# Side chains at the interface of a minibinder and a PIN domain

The target is a bacterial PIN domain-containing protein.

Target sequence: MKYVIDTHALIWFLEGNSRLGANANAILSNPDSQLVIPAITLAEAVWIVERGRTSIPSAKDLFSAVEADPRVLIYPLDKDVIEITMSLSAINEMHDRQITATAIVLASKGEIVQLLTCDRNITASALVPVIW

Starting binder sequence: MSEELKREVAELDREMLAVIAASGGEIRRKAEEYLSFLRMAARNLSDNYIEVSIVELRRMLKKLTQ

Predicted structure:
Amino acid sequence: MKYVIDTHALIWFLEGNSRLGANANAILSNPDSQLVIPAITLAEAVWIVERGRTSIPSAKDLFSAVEADPRVLIYPLDKDVIEITMSLSAINEMHDRQITATAIVLASKGEIVQLLTCDRNITASALVPVIW
Amino acid sequence: MSEELKREVAELDREMLAVIAASGGEIRRKAEEYLSFLRMAARNLSDNYIEVSIVELRRMLKKLTQ
Repeated sequence: MKYVIDTHALIWFLEGNSRLGANANAILSNPDSQLVIPAITLAEAVWIVERGRTSIPSAKDLFSAVEADPRVLIYPLDKDVIEITMSLSAINEMHDRQITATAIVLASKGEIVQLLTCDRNITASALVPVIW
Repeated sequence: MSEELKREVAELDREMLAVIAASGGEIRRKAEEYLSFLRMAARNLSDNYIEVSIVELRRMLKKLTQ
């Protein structure tokens, strides 16, 4: 099973922030987990860290932490992901569409996938299984 | 940080310093990068992240010196 990571799940795991859901924390703490970070998740995390709103010291340190994790695949914003976003009108925010579309693309390739998210719009869409 | 994890971090820190002292060029530069990252992570990042990442950092250091 592969777990697609939203922006808050990534940041809160790295920070040790208690707002991270208990199931999400257990998955992210498991050395055998297969993790997928959509390109948009990493871009948003860089933006948030650059604004000084986390305990992560710099965007370079965030990037290094992601690169040092052998469980992580960074998934590109490619034409397959973009094409899927075109059918996700139930999700209003563009970044949420890209995260959800990444999970849909992986599932279409035969992967068993869940999203690590507390986002209510993604959850309410029921487009992919979520866990938190 | 748990006492066991503190010990593992301290051991890896010492190993990285030994590689730096014994090496020059690219090996020294890479070991310095690994040490800087380890120290940043120990100060700033969660114990759960450090537990997962320290295994890979140790593997990378060993590979660097072979």

Every structure and outcome here is a computed prediction, not a laboratory measurement.

## The contact faces of helices 2 and 3

The starting design is the first incumbent. Mutant 1 makes two replacements in its helix 2, M to W at position 40 and N to I at position 44. Both original residues rest against target P57, and M40 also meets target D61. Predicted binding under this pair is severely impaired. No reliable complex emerges, and neither replacement can be blamed alone.

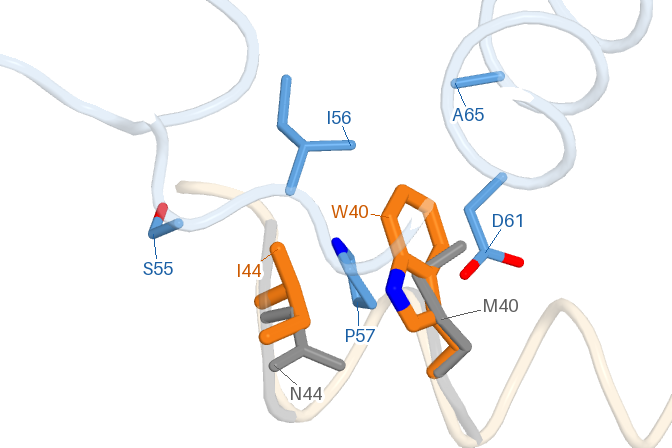
M to W at position 40 and N to I at position 44, overlaid on the incumbent's pose near target P57 and D61, with old side chains gray, new ones orange and target residues blue. These views use one predicted model apiece and draw its polar contacts as dashes; the text follows the consensus of the predictions, so the two can differ.

Mutant 2 changes Y to F at position 49, in helix 3. Y49 lies against target F13, L14 and A65 and hydrogen-bonds to the A65 backbone. Were the binder to take on this replacement, the expected result would be a large loss of binding. Its placement becomes uncertain, suggesting that this particular design leans on the hydroxyl's hydrogen bond.

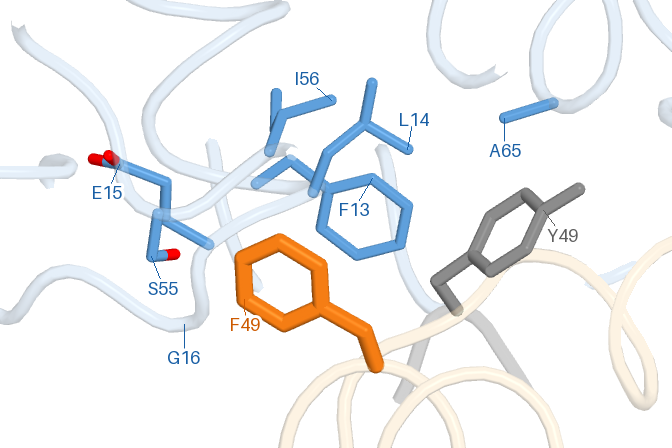
Y to F at position 49, overlaid on the incumbent's pose beside target F13, L14 and A65.

Mutant 3 replaces the same tyrosine, Y to N at position 49. Engineered into the incumbent, it greatly loosens predicted binding. No convincing pose remains, probably because a short amide cannot cover the nonpolar patch as a ring does.

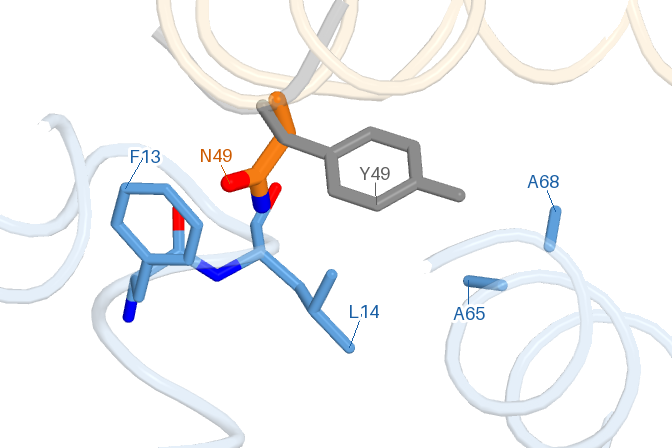
Y to N at position 49, overlaid on the incumbent's pose near target F13, L14, A65 and A68.

Mutant 4 changes V to Q at position 52, where the helix 3 valine touches target S29 and R71. Modelled binding is sharply impaired, with no dependable docking. A longer, polar side chain may fit poorly in space suited to a compact hydrocarbon.

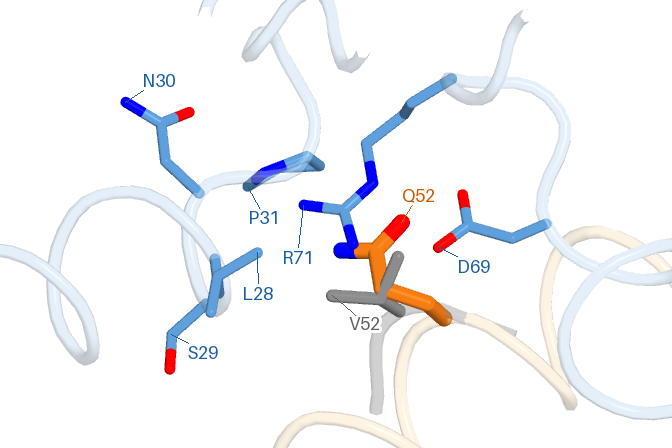
V to Q at position 52, overlaid on the incumbent's pose near target S29, P31 and R71.

Mutant 5 returns to the ring facing target F13, L14 and A65, with Y to W at position 49. Adopting it would bring a steep loss of predicted binding. The complex is poorly defined, but the fused rings of tryptophan may be too bulky here.

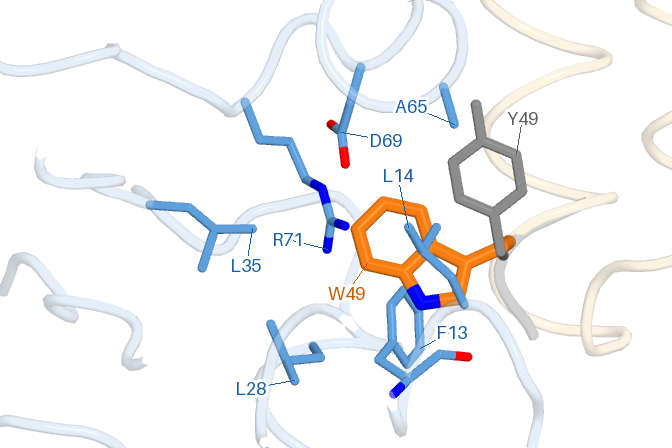
Y to W at position 49, overlaid on the incumbent's pose among target F13, L14, L28 and A65.

## The loop and its flanking helices

Mutant 6 combines S to I at position 46 with V to L at position 52. S46, in the binder's loop, hydrogen-bonds to the backbone of target F13 and, through its own backbone, to that of target L14. V52 meets target S29 and R71. Built into the incumbent, the pair greatly loosens computed binding and leaves no trustworthy pose. Lost hydrogen bonding or added bulk could be responsible.

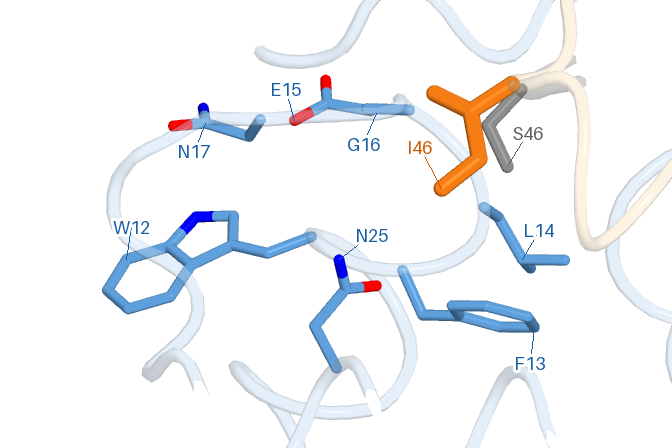
S to I at position 46, overlaid on the incumbent's pose beside target F13, L14 and E15.

Mutant 7 changes N to V at position 44, next to target P57. Predicted binding is heavily impaired, and the binder has no settled position. Valine, nonpolar and branched close to the backbone, may suit the end of helix 2 less well than asparagine.

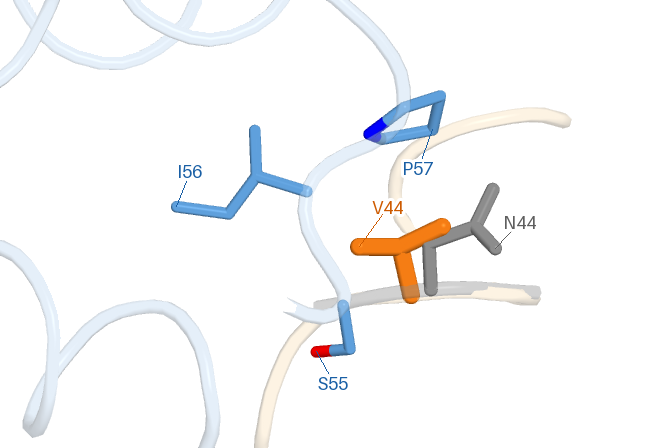
N to V at position 44, overlaid on the incumbent's pose near target S55, I56 and P57.

Mutant 8 changes S to H at position 46, where the loop meets the target backbone at F13 and L14. Were the binder to accept it, a large loss of binding would be expected. No reliable arrangement appears, perhaps because such a close approach of backbones leaves room only for a small side chain.

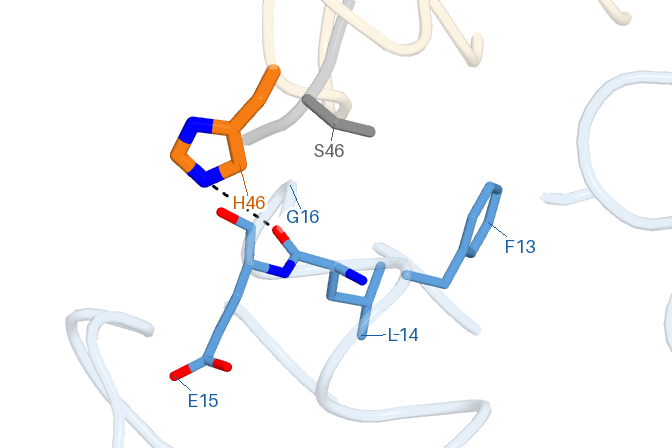
S to H at position 46, with target F13, L14, E15 and G16.

Mutant 9 changes M to F at position 40, against target P57 and D61. In the incumbent, this replacement loosens modelled binding drastically. The docking is uncertain, but a rigid ring plausibly follows this surface less well than flexible methionine.

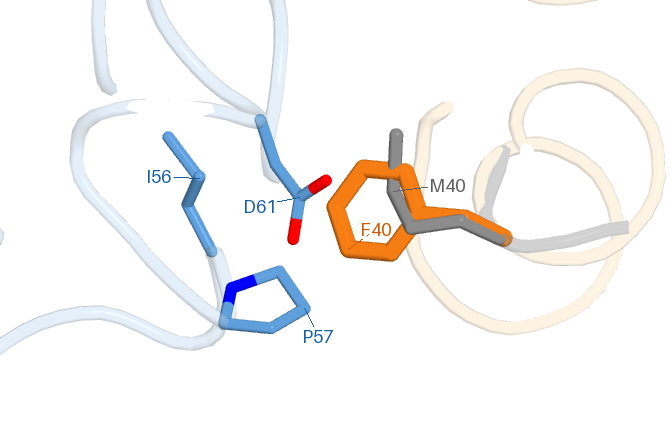
M to F at position 40, overlaid on the incumbent's pose near target I56, P57 and D61.

Mutant 10 changes A to G at position 42, a helix 2 site with no consistent target contact. Predicted binding is severely impaired, with no credible pose, so the starting design remains the incumbent. Contacts do not explain this, although glycine may destabilize the helix.

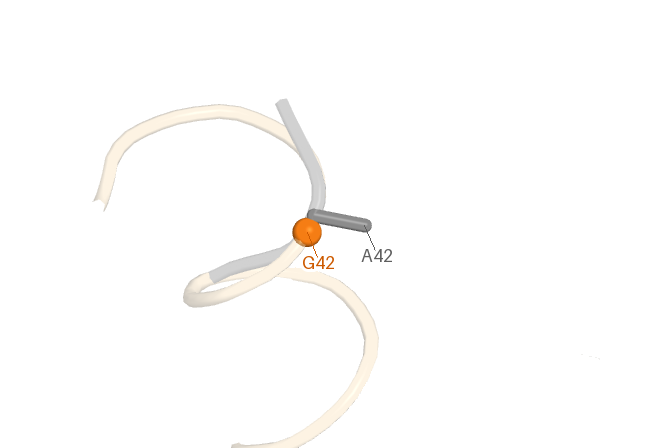
A to G at position 42, with no target residue close enough to draw.

## Along helix 3 and the end of helix 2

Mutant 11 changes I to V at position 50, a helix 3 site that also lacks a lasting target contact. Taking it on would improve predicted binding, and this mutant becomes the incumbent. V50 makes no regular contact either. Elsewhere, binder V52 and V55 gain contact with target P31, and binder R59 forms a salt bridge with target D32. Binder F37 leaves target S64, and binder N48 loses its hydrogen bond to target S29. The benefit seems indirect, perhaps a shift in how helix 3 sits.

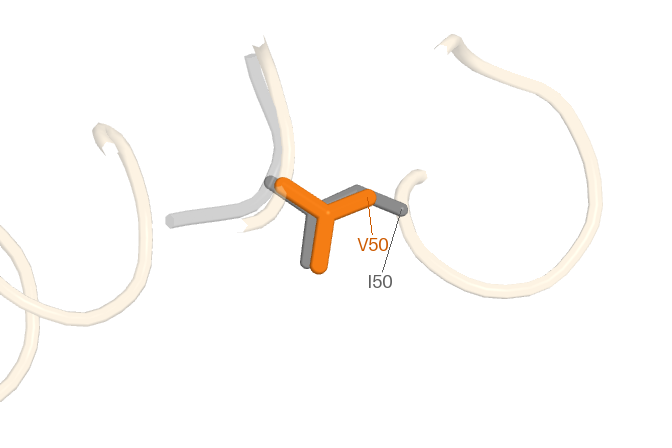
I to V at position 50, with no target residue near enough to show.

Mutant 12 changes E to L at position 56, where the helix 3 glutamate touches target P70. Engineered into the incumbent, it greatly tightens predicted binding and is carried forward with V50. L56 reaches target P31, P70 and R71, while binder L45 gains contact with target I56. Two proline rings and an arginine's hydrocarbon stem probably suit leucine better than a charged carboxylate.

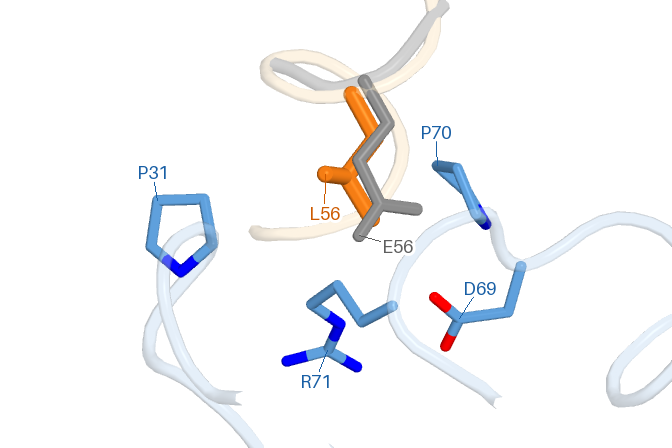
E to L at position 56, with target P31, D69, P70 and R71.

Mutant 13 changes N to I at position 44, beside target P57, this time alone. Computed binding is impaired, and the incumbent stands. I44 touches target P57 and D61, binder M40 gains target S64 and A65, and binder R43 forms a salt bridge with target D61. However, binder L45, N48 and Y49 lose their packing against target I56, F13 and A65, respectively. The branched residue may draw helix 2 in at the expense of the loop and helix 3.

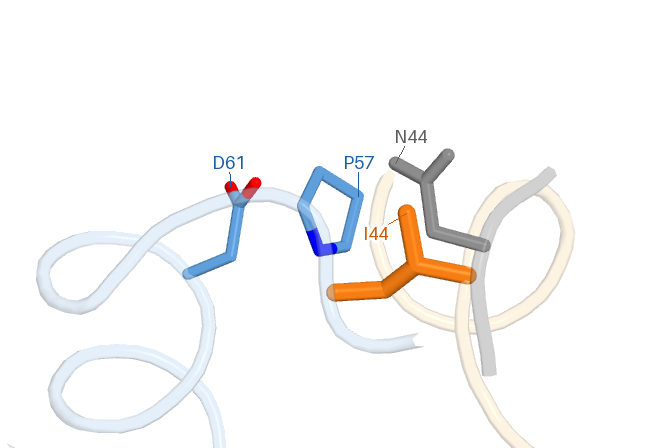
N to I at position 44, with target P57 and D61.

Mutant 14 changes L to V at position 56, where leucine spans target P31, P70 and R71. Were the binder to adopt it, the predicted result would be a large loss of binding, so L56 stays. Valine keeps both prolines but misses target R71, suggesting that reach matters as well as nonpolar character.

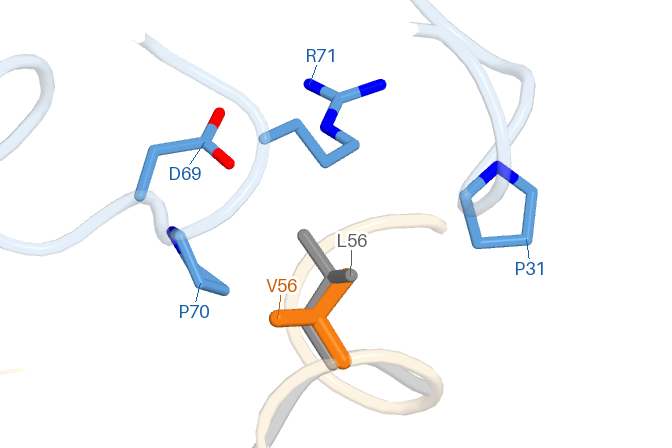
L to V at position 56, with target P31, P70 and R71.

## The aromatic and charged positions of helix 3

Mutant 15 pairs Y to F at position 49 with E to K at position 51. Y49 contacts target F13, L14 and A65 and hydrogen-bonds to the A65 backbone, while E51 has no stable target partner. Introduced into the incumbent, the pair tightens predicted binding, and both are kept. F49 retains the packing without the hydrogen bond, K51 finds no steady partner, and binder N44 gains a hydrogen bond to target D61. Neither replacement can be credited alone. The contrast with mutant 2 suggests that the need for the hydroxyl depends on the surrounding sequence.

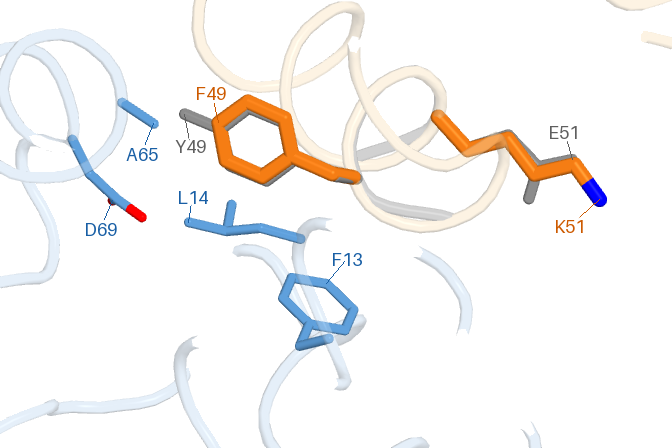
Y to F at position 49 and E to K at position 51, with target F13, L14, A65 and D69.

Mutant 16 combines F to Y at position 49 with R to E at position 59. F49 sits against target F13, L14 and A65, and R59 pairs with target D32. Modelled binding under these replacements is impaired, and neither is kept. Y49 recovers its hydrogen bond, but the salt bridge disappears, as do the bond from binder N44 to target D61 and the contact of binder S46 with target E15. Placing an acid near target D32 is a plausible cause, though it is not tested separately.

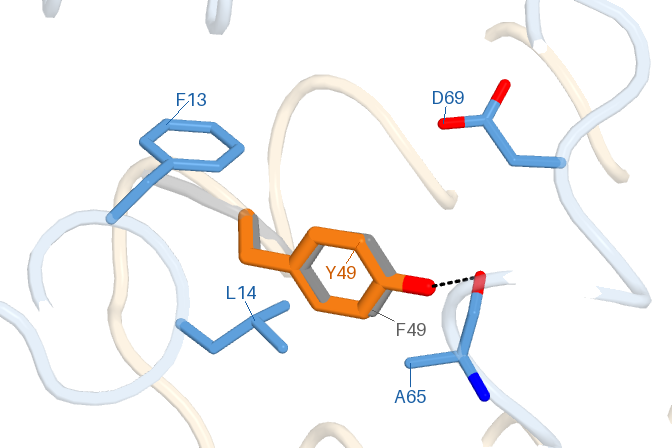
F to Y at position 49, with target F13, L14, A65 and D69.

## The whole interface

The best design is mutant 15, which differs from the start at F49, V50, K51 and L56. Its interface is modelled with confidence, and its predicted binding is far better than the starting design's.

Final binder sequence: MSEELKREVAELDREMLAVIAASGGEIRRKAEEYLSFLRMAARNLSDNFVKVSIVLLRRMLKKLTQ

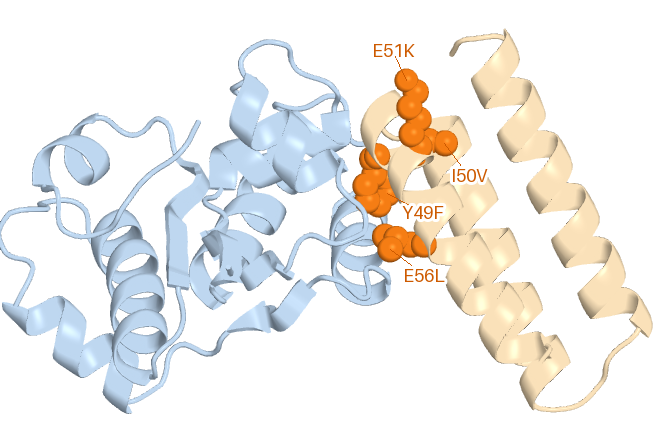
The final complex, with the target pale blue, the binder pale orange and side chains that differ from the start as orange spheres.

The predictions favor a largely nonpolar face on binder helix 3: a single aromatic ring at position 49 against target F13, L14 and A65, a compact valine at 52 against target S29, P31 and R71, and a leucine at 56 spanning target P31, P70 and R71. Phenylalanine at 49 is favored only in the design that also carries V50, K51 and L56. Valine at 50 appears to help indirectly, and arginine at 59 complements target D32.

In the loop and helix 2, they favor a small serine at 46 against the target backbone, a polar asparagine at 44 beside target P57 and D61, and a flexible methionine at 40. They argue against aromatic rings at 40, glycine at 42, valine or isoleucine at 44, bulk at 46, asparagine or tryptophan at 49, glutamine at 52, a short or acidic side chain at 56 and, less certainly, an acid at 59.